The target is a RiboL-PSP-HEPN domain-containing protein, possibly a single domain of it.

Target sequence: MELMASLNQIELVAKEKRSIIDGPLIYRLLYLNIIIALETYLGDSFSAIVLNKRPYLERFVSHSTHLREKQISLSDIFKRAKTIETDVRGFINGISWHDLANVAKIYKQAFGLTLPDIPDTIRTGIKLRHDIVHRNGKTPEGQEQTWKKEQIATLKAAVQSFATEIELMLKALPEDADAPPKKEEF

Starting minibinder sequence: MRSRSRSRSDVRILRILYRLFYRIARHLYRRANPNAPSDDPADYFRFFASSGDYRPILDLFLRVFGIRA

In silico complex, binder last:
Amino acid sequence: MELMASLNQIELVAKEKRSIIDGPLIYRLLYLNIIIALETYLGDSFSAIVLNKRPYLERFVSHSTHLREKQISLSDIFKRAKTIETDVRGFINGISWHDLANVAKIYKQAFGLTLPDIPDTIRTGIKLRHDIVHRNGKTPEGQEQTWKKEQIATLKAAVQSFATEIELMLKALPEDADAPPKKEEF
Amino acid sequence: MRSRSRSRSDVRILRILYRLFYRIARHLYRRANPNAPSDDPADYFRFFASSGDYRPILDLFLRVFGIRA
């Protein structure tokens, strides 16, 4: 799994002794890469199931707020049936996989899963990613943010644990998607 | 190459960081372009440069490599 390879490489960089030239920039970059590794895992894991297991493709199309409302003319039905996997792939590729509240909704729509609660460490990491992208690395209050080696290790561990829990839930999905997963009740 | 007194550790770190970013950029590009993906690394980084979500991350990456003057 690409997630573990990325996390291991990030840990190697974080532990390496180095000169003073890159300390704050390197930690900022490593922090971002841990979050990107999680985003990549969530998107790839979702796609691997939805696009390769027809019952889950059909469930996602039926339960997705966006996809369930799409209209086609009857004259297009055979063409759309041939392209549905490509169309859904395009939709999946437009999803922001670091928006974990939305990702949780998407995982529930496709799989009937209730994802684990987002650990505070991951929530903080996503907020810092947002601040780097939109605020040049400062908080909304204008405070300069610093990242330490210990924060890298803590975030890596939290991401690994969170992804491992999700992987176990995904492996427990029934082959036949006729029934929703056990944890979701109406 | 980089001037002056870079340590062997700094060079090794930069090499690892480049490889990590290359793999991420290639992976995200190929996910967005599944049908006829390019093998040219310039297309991977152009994809990052054209995206509001990824451009600041690319800028940070380039700053690590380009600021050592």

All structures, and all gains, losses and neutral results described here, are computed rather than measured.

## Round 1: V64F

For V64F, the prediction is no real change in binding from the starting design. In binder helix 3, V64 rests against target L25, and the larger phenylalanine also reaches I26 and L29. An aromatic ring suits this hydrophobic patch, but binder L17, I24 and R63 each lose contact with a target partner, which may offset the gain. The starting design remains the running best.

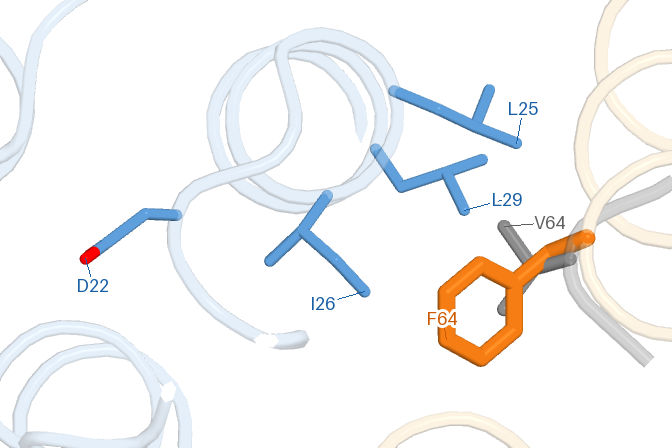
V64F near target D22, L25, I26 and L29, with the old side chain in gray, the new one in orange and target residues in blue. Each close-up shows one of several predicted models, with close polar atoms joined by dashes; a bond that most other predictions lack is treated as absent in the text.

## Round 2: D10E/I13Y/L17I

The D10E/I13Y/L17I change is predicted to help binding. All three positions lie in binder helix 1. D10 only grazes target R18 and S19, whereas the longer E10 meets I20. Y13 keeps the contact with target E16 and trades R18 for V13 and I20. I17 retains target V13 and adds I21, I26 and L29. Broader coverage of nonpolar surface is a plausible cause, although no single swap can be credited. All three enter the running best.

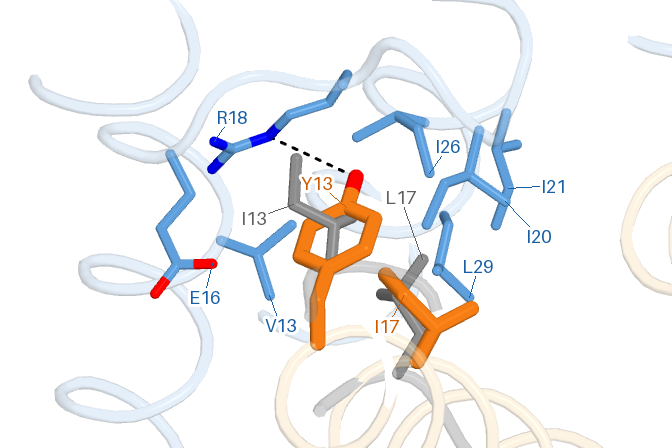
I13Y and L17I among target V13, E16, R18, I20, I21, I26 and L29.

## Round 3: L20V/F21H

In silico, the affinity of L20V/F21H declines relative to the running best. Before the swaps, these helix 1 residues both touch target L29, and binder L20 also contacts N33, with a backbone hydrogen bond. The variant cannot be placed reliably on the target, so its contacts are unknown. A shorter valine and a more polar histidine may cover this largely hydrophobic surface less well, but their effects cannot be separated. Neither is kept.

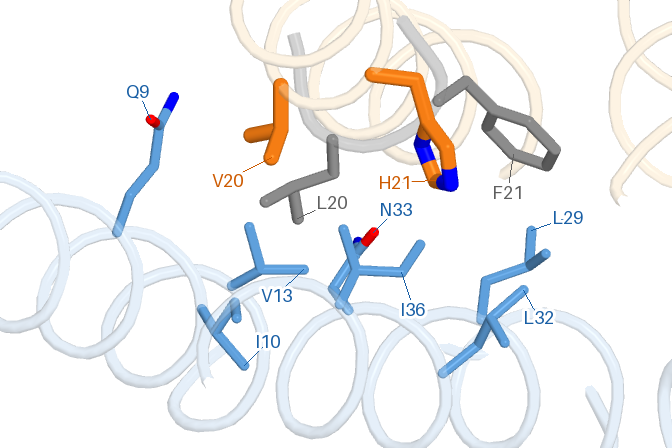
L20V and F21H near target Q9, I10, V13, L29, L32, N33 and I36.

## Round 4: R31Q

Consider R31Q, which is expected to improve binding. In binder helix 1, R31 lies against target I95 and S96 and hydrogen-bonds to the I95 backbone. Q31 instead forms hydrogen bonds with target E39, H98 and R129. Its neutral amide can both donate and accept, which probably suits a site of mixed charge better than a positive side chain does. R31Q joins the running best.

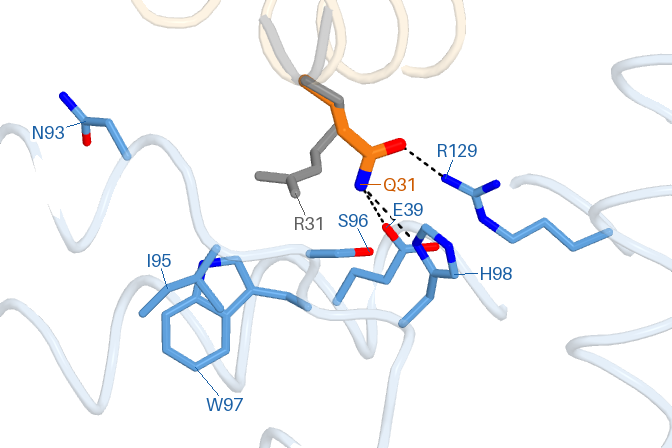
R31Q beside target E39, I95, S96, H98 and R129.

## Round 5: Y54M

Y54M gives a predicted regression from the running best. Y54, in binder helix 3, sits against target V133 and H134, while methionine leaves both for L32. Nearby, binder L28 loses target V133, and binder D53 and P56 lose H134. The aromatic ring appears to hold this part of the interface together, and new contacts elsewhere do not compensate. Y54 is retained.

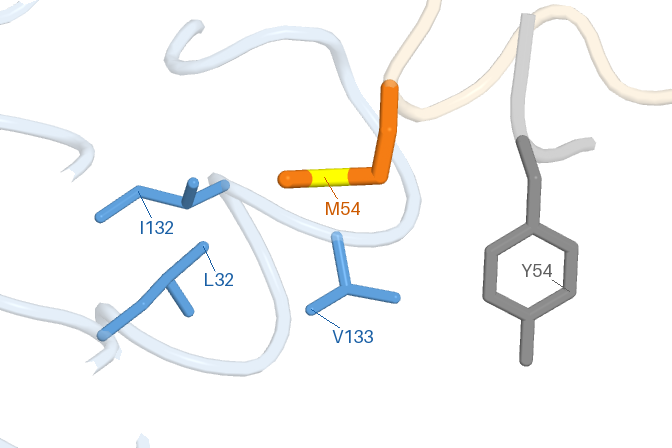
Y54M near target L32, I132 and V133, with the old binder laid onto the new pose.

## Round 6: L14M/D53N/P56L

The L14M/D53N/P56L change hurts predicted binding. In binder helix 1, M14 settles against target I21, which L14 only brushes. In helix 3, N53 lacks the backbone hydrogen bond that D53 makes with target H134. L56 also leaves H134, but keeps N136, adds a backbone hydrogen bond there and reaches R28 and I132. Weaker engagement of H134 may outweigh the additions, though no swap is tested alone. The running best stands.

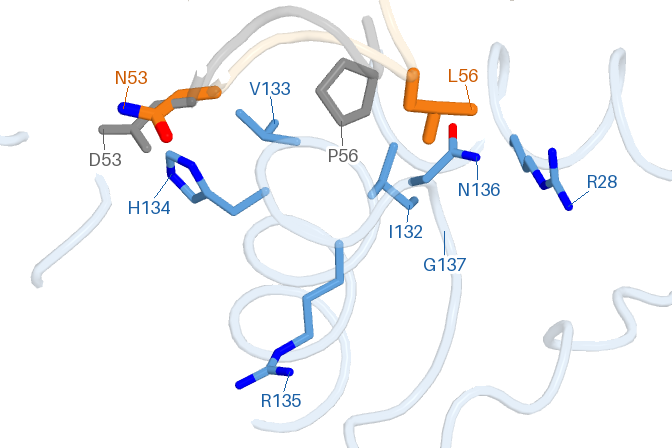
P56L and D53N near target R28, I132, V133, H134 and N136.

## Round 7: Y13I/L28D/Q31R

In silico, the affinity of Y13I/L28D/Q31R falls far below that of the running best. In binder helix 1, position 13 moves from target E16 to I20. D28 replaces the nonpolar contact of L28 on target V133 with a salt bridge to R129. R31 loses the glutamine's hydrogen bonds and brings a positive charge close to that same R129. The reversion agrees with round 4, but the other swaps may share responsibility. All are discarded.

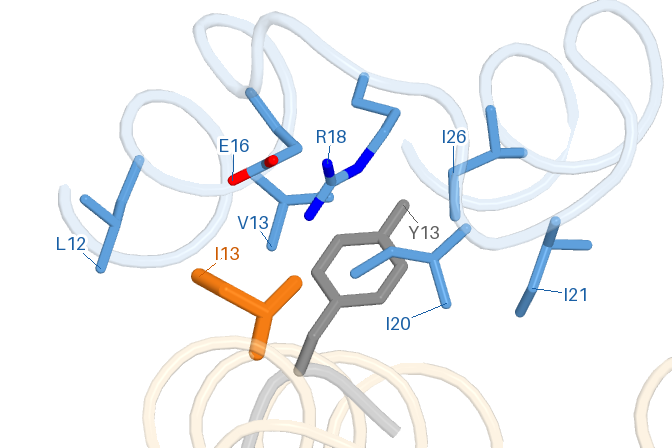
Y13I among target V13, E16, R18, I20 and I21.

## Round 8: L20M

L20M is expected to leave binding about the same. Methionine preserves this helix 1 position's contacts with target L29 and N33, including the backbone hydrogen bond, and extends to Q9, I10, V13 and L30. The site evidently accommodates a flexible nonpolar chain, but the contacts do not explain why wider reach brings no gain. The running best keeps L20.

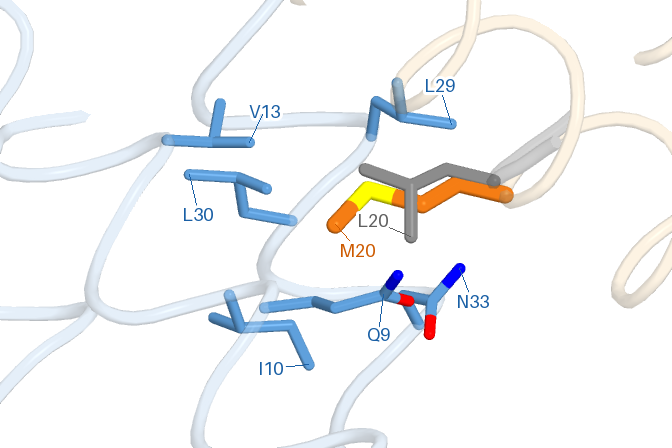
L20M among target Q9, I10, V13, L29, L30 and N33.

## Round 9: I24V/Q31K

For I24V/Q31K, the prediction is a large regression from the running best. In binder helix 1, V24 touches the same target residues as I24: L29, L32, N33 and I36. K31, however, makes only glancing contact with target E39, H98 and R129, and the binder shifts position. Lysine is positive and cannot accept a hydrogen bond, making it the likelier cause, although the pair is not separated. Neither swap is carried forward.

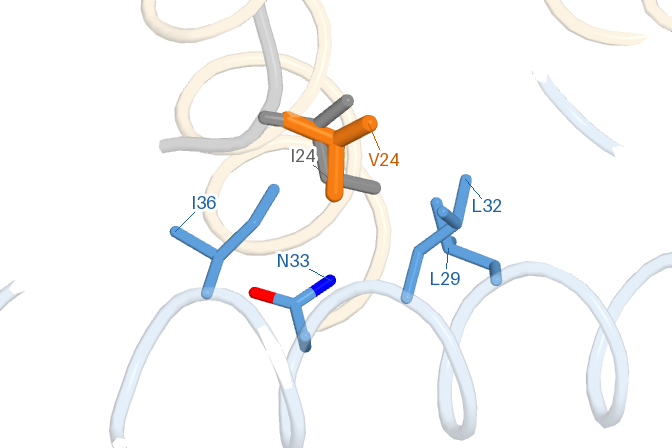
I24V against target L29, L32, N33 and I36.

## Round 10: F21Y/Q31L/Y54S

The F21Y/Q31L/Y54S change is modelled as strongly harmful to binding. In binder helix 1, Y21 retains little of the contact between F21 and target L29, and nonpolar L31 cannot reproduce the hydrogen bonds to E39, H98 and R129. In helix 3, the small S54 gives up target V133 and H134 without finding a stable partner. Each swap weakens a contact, so the loss cannot be assigned to one. The running best is unchanged.

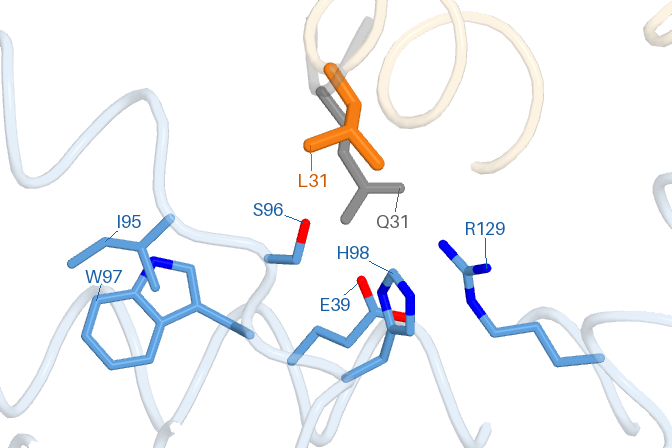
Q31L near target E39, I95, S96, H98 and R129.

## Round 11: E10W/Q31Y/D53V

The computed affinity of E10W/Q31Y/D53V drops sharply relative to the running best. In the parent, helix 1 residue E10 touches target I20, Q31 bonds to E39, H98 and R129, and helix 3 residue D53 makes a backbone hydrogen bond with H134. No dependable binding geometry emerges for the variant. Tyrosine may be too bulky for the glutamine's site, but the cause remains unresolved. None of the swaps is kept.

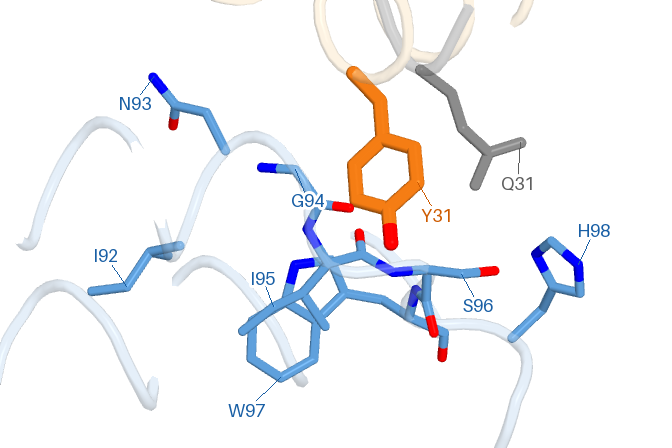
Q31Y near target N93, G94, I95, S96 and H98, with the variant laid onto the earlier design's pose.

## Round 12: F21Y/P56N

Consider F21Y/P56N, which leaves predicted binding essentially level. Y21 in binder helix 1 keeps its contact with target L29 this time, suggesting that F21Y is not the main problem in round 10. In helix 3, N56 keeps target N136 and exchanges H134 for a hydrogen bond to the V133 backbone. Binder D53 still touches H134 but loses its hydrogen bond. These exchanges may balance, and the running best stays.

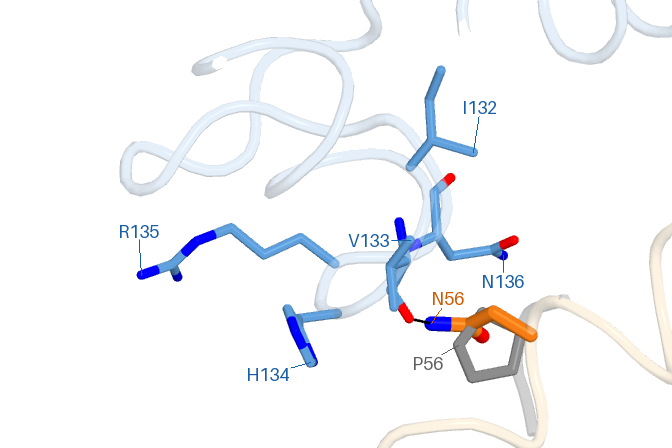
P56N beside target I132, V133, H134, R135 and N136.

## Round 13: S9E/R63E

For S9E/R63E, the prediction is little change from the running best. In binder helix 1, E9 lies against target R18 without the hydrogen bond that S9 makes. In helix 3, E63 removes a positive charge near target R28 but also loses contact with L25. Binder D53 gains a salt bridge to R28 while losing its bond to H134. Any electrostatic relief may be cancelled by the lost contacts. Neither swap is adopted.

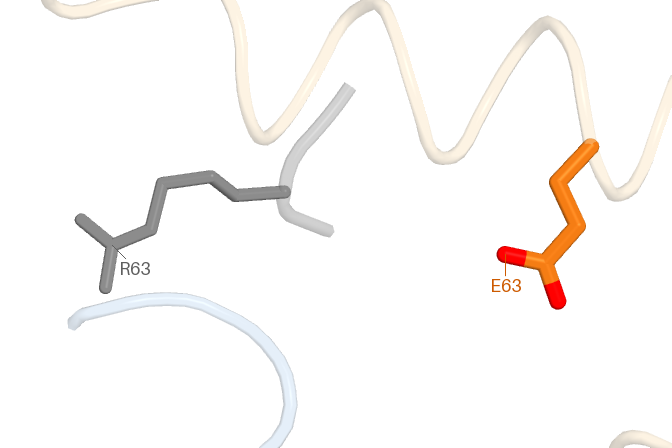
R63E with the old binder laid onto the new pose and no target residue close enough to be drawn.

## Round 14: P34L

The P34L change is predicted to hurt binding. Both proline and leucine touch target N93 and G94 from the binder loop after helix 1, so the direct contacts do not explain the decline. Binder Q31, however, loses its hydrogen bond to target H98. Proline's rigidity may help keep the neighbouring end of the helix in place. P34 is retained.

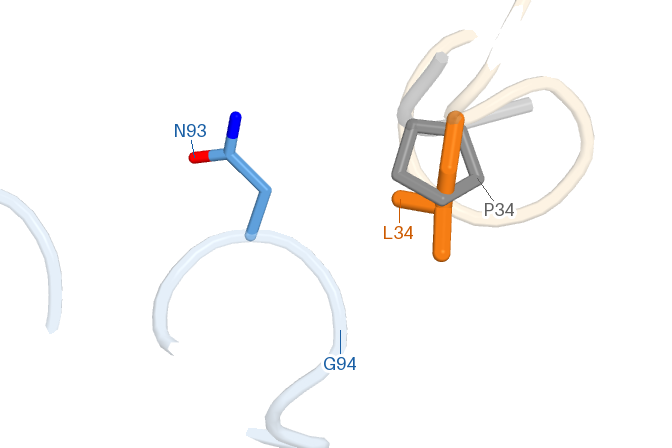
P34L against target N93 and G94.

## Round 15: I24G

In silico, the affinity of I24G is on par with the running best. I24 in binder helix 1 contacts target L29, L32, N33 and I36, whereas glycine only skims the last two. Binder I17 and L20 also lose target L29, while Y13 and I16 gain V13. The contacts do not readily explain this tolerance, but it supports Q31K as the main problem in round 9. The running best keeps I24.

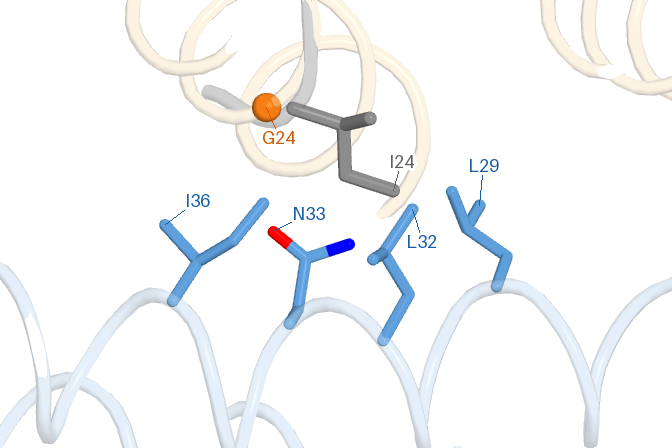
I24G facing target L29, L32, N33 and I36.

## Round 16: L28A

Consider L28A, which is expected to worsen binding greatly. L28 in binder helix 1 rests on target V133, while alanine makes no lasting contact. The binder shifts, its I17 and L20 leave target L29, and Q31 loses its hydrogen bond to E39. A sizeable hydrophobic side chain here probably anchors the interface, consistent with the result for the L28D-containing variant in round 7. L28 stays.

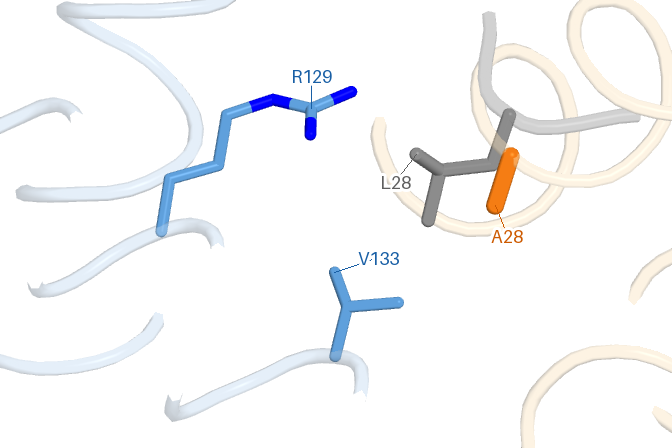
L28A near target R129 and V133.

## Round 17: I16L/I17R

For I16L/I17R, the prediction is an improvement on the running best. In binder helix 1, L16 keeps target Q9 and adds V13. R17 gives up target I21 and L29, keeps I26 and forms a salt bridge with D22. Arginine's long chain can lie along nonpolar surface while its tip reaches an acid, which plausibly helps. Binder L20 also moves from target L29 to Q9 and I10. Neither swap can be credited alone, and both are carried forward.

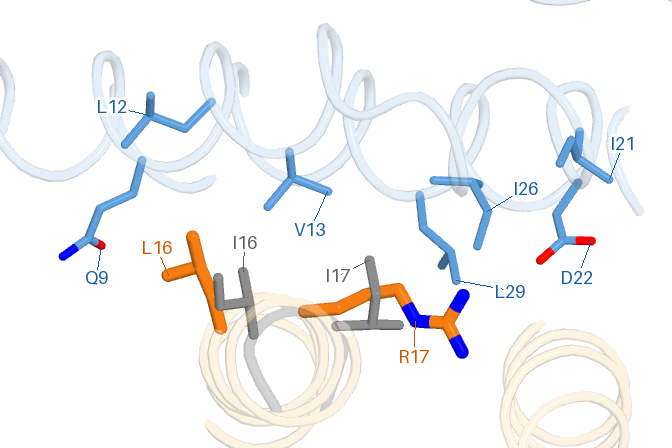
I17R and I16L among target Q9, V13, I21, D22, I26 and L29.

## Overall best design

The round 17 design is the best overall, differing from the start by D10E/I13Y/I16L/L17R/R31Q. Its predicted binding is far better than that of the start, and its interface is modelled with confidence.

Final sequence: MRSRSRSRSEVRYLRLRYRLFYRIARHLYRQANPNAPSDDPADYFRFFASSGDYRPILDLFLRVFGIRA

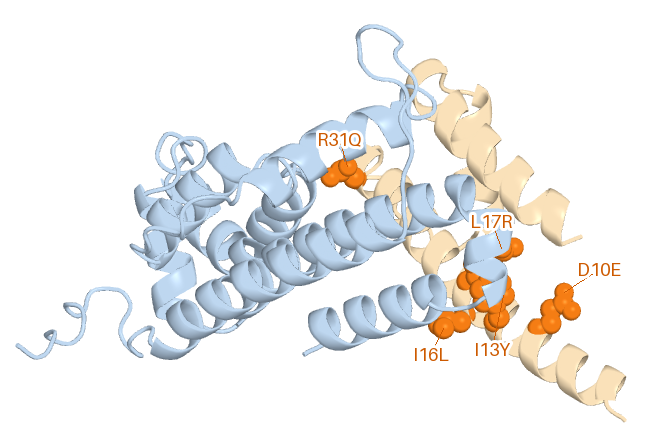
The final complex, with the target in pale blue, the binder in pale orange and side chains that differ from the start as orange spheres.

## What the predictions favor

The clearest preferences lie around target E39, H98, R129, V133 and H134. The predictions favor glutamine at binder position 31 for hydrogen bonding, leucine at 28 against V133, tyrosine at 54 against V133 and H134, and proline at 34 in the adjoining loop.

Further along helix 1, they favor nonpolar side chains at binder positions 16, 20 and 21, facing target I10, V13, I26 and L29. Arginine at 17, paired with target D22, and E10 and Y13, near target R18, belong to favorable combinations but are not tested alone. Binder positions 24, 63 and 64 appear more tolerant, and enlarging the contact area at 20 or 64 brings no predicted gain.

The predictions argue against shrinking binder L28, removing the ring at 54 or replacing the proline at 34 with leucine. They also disfavor positive charge at 31, beside target R129, and every variant that replaces the glutamine there fares far worse.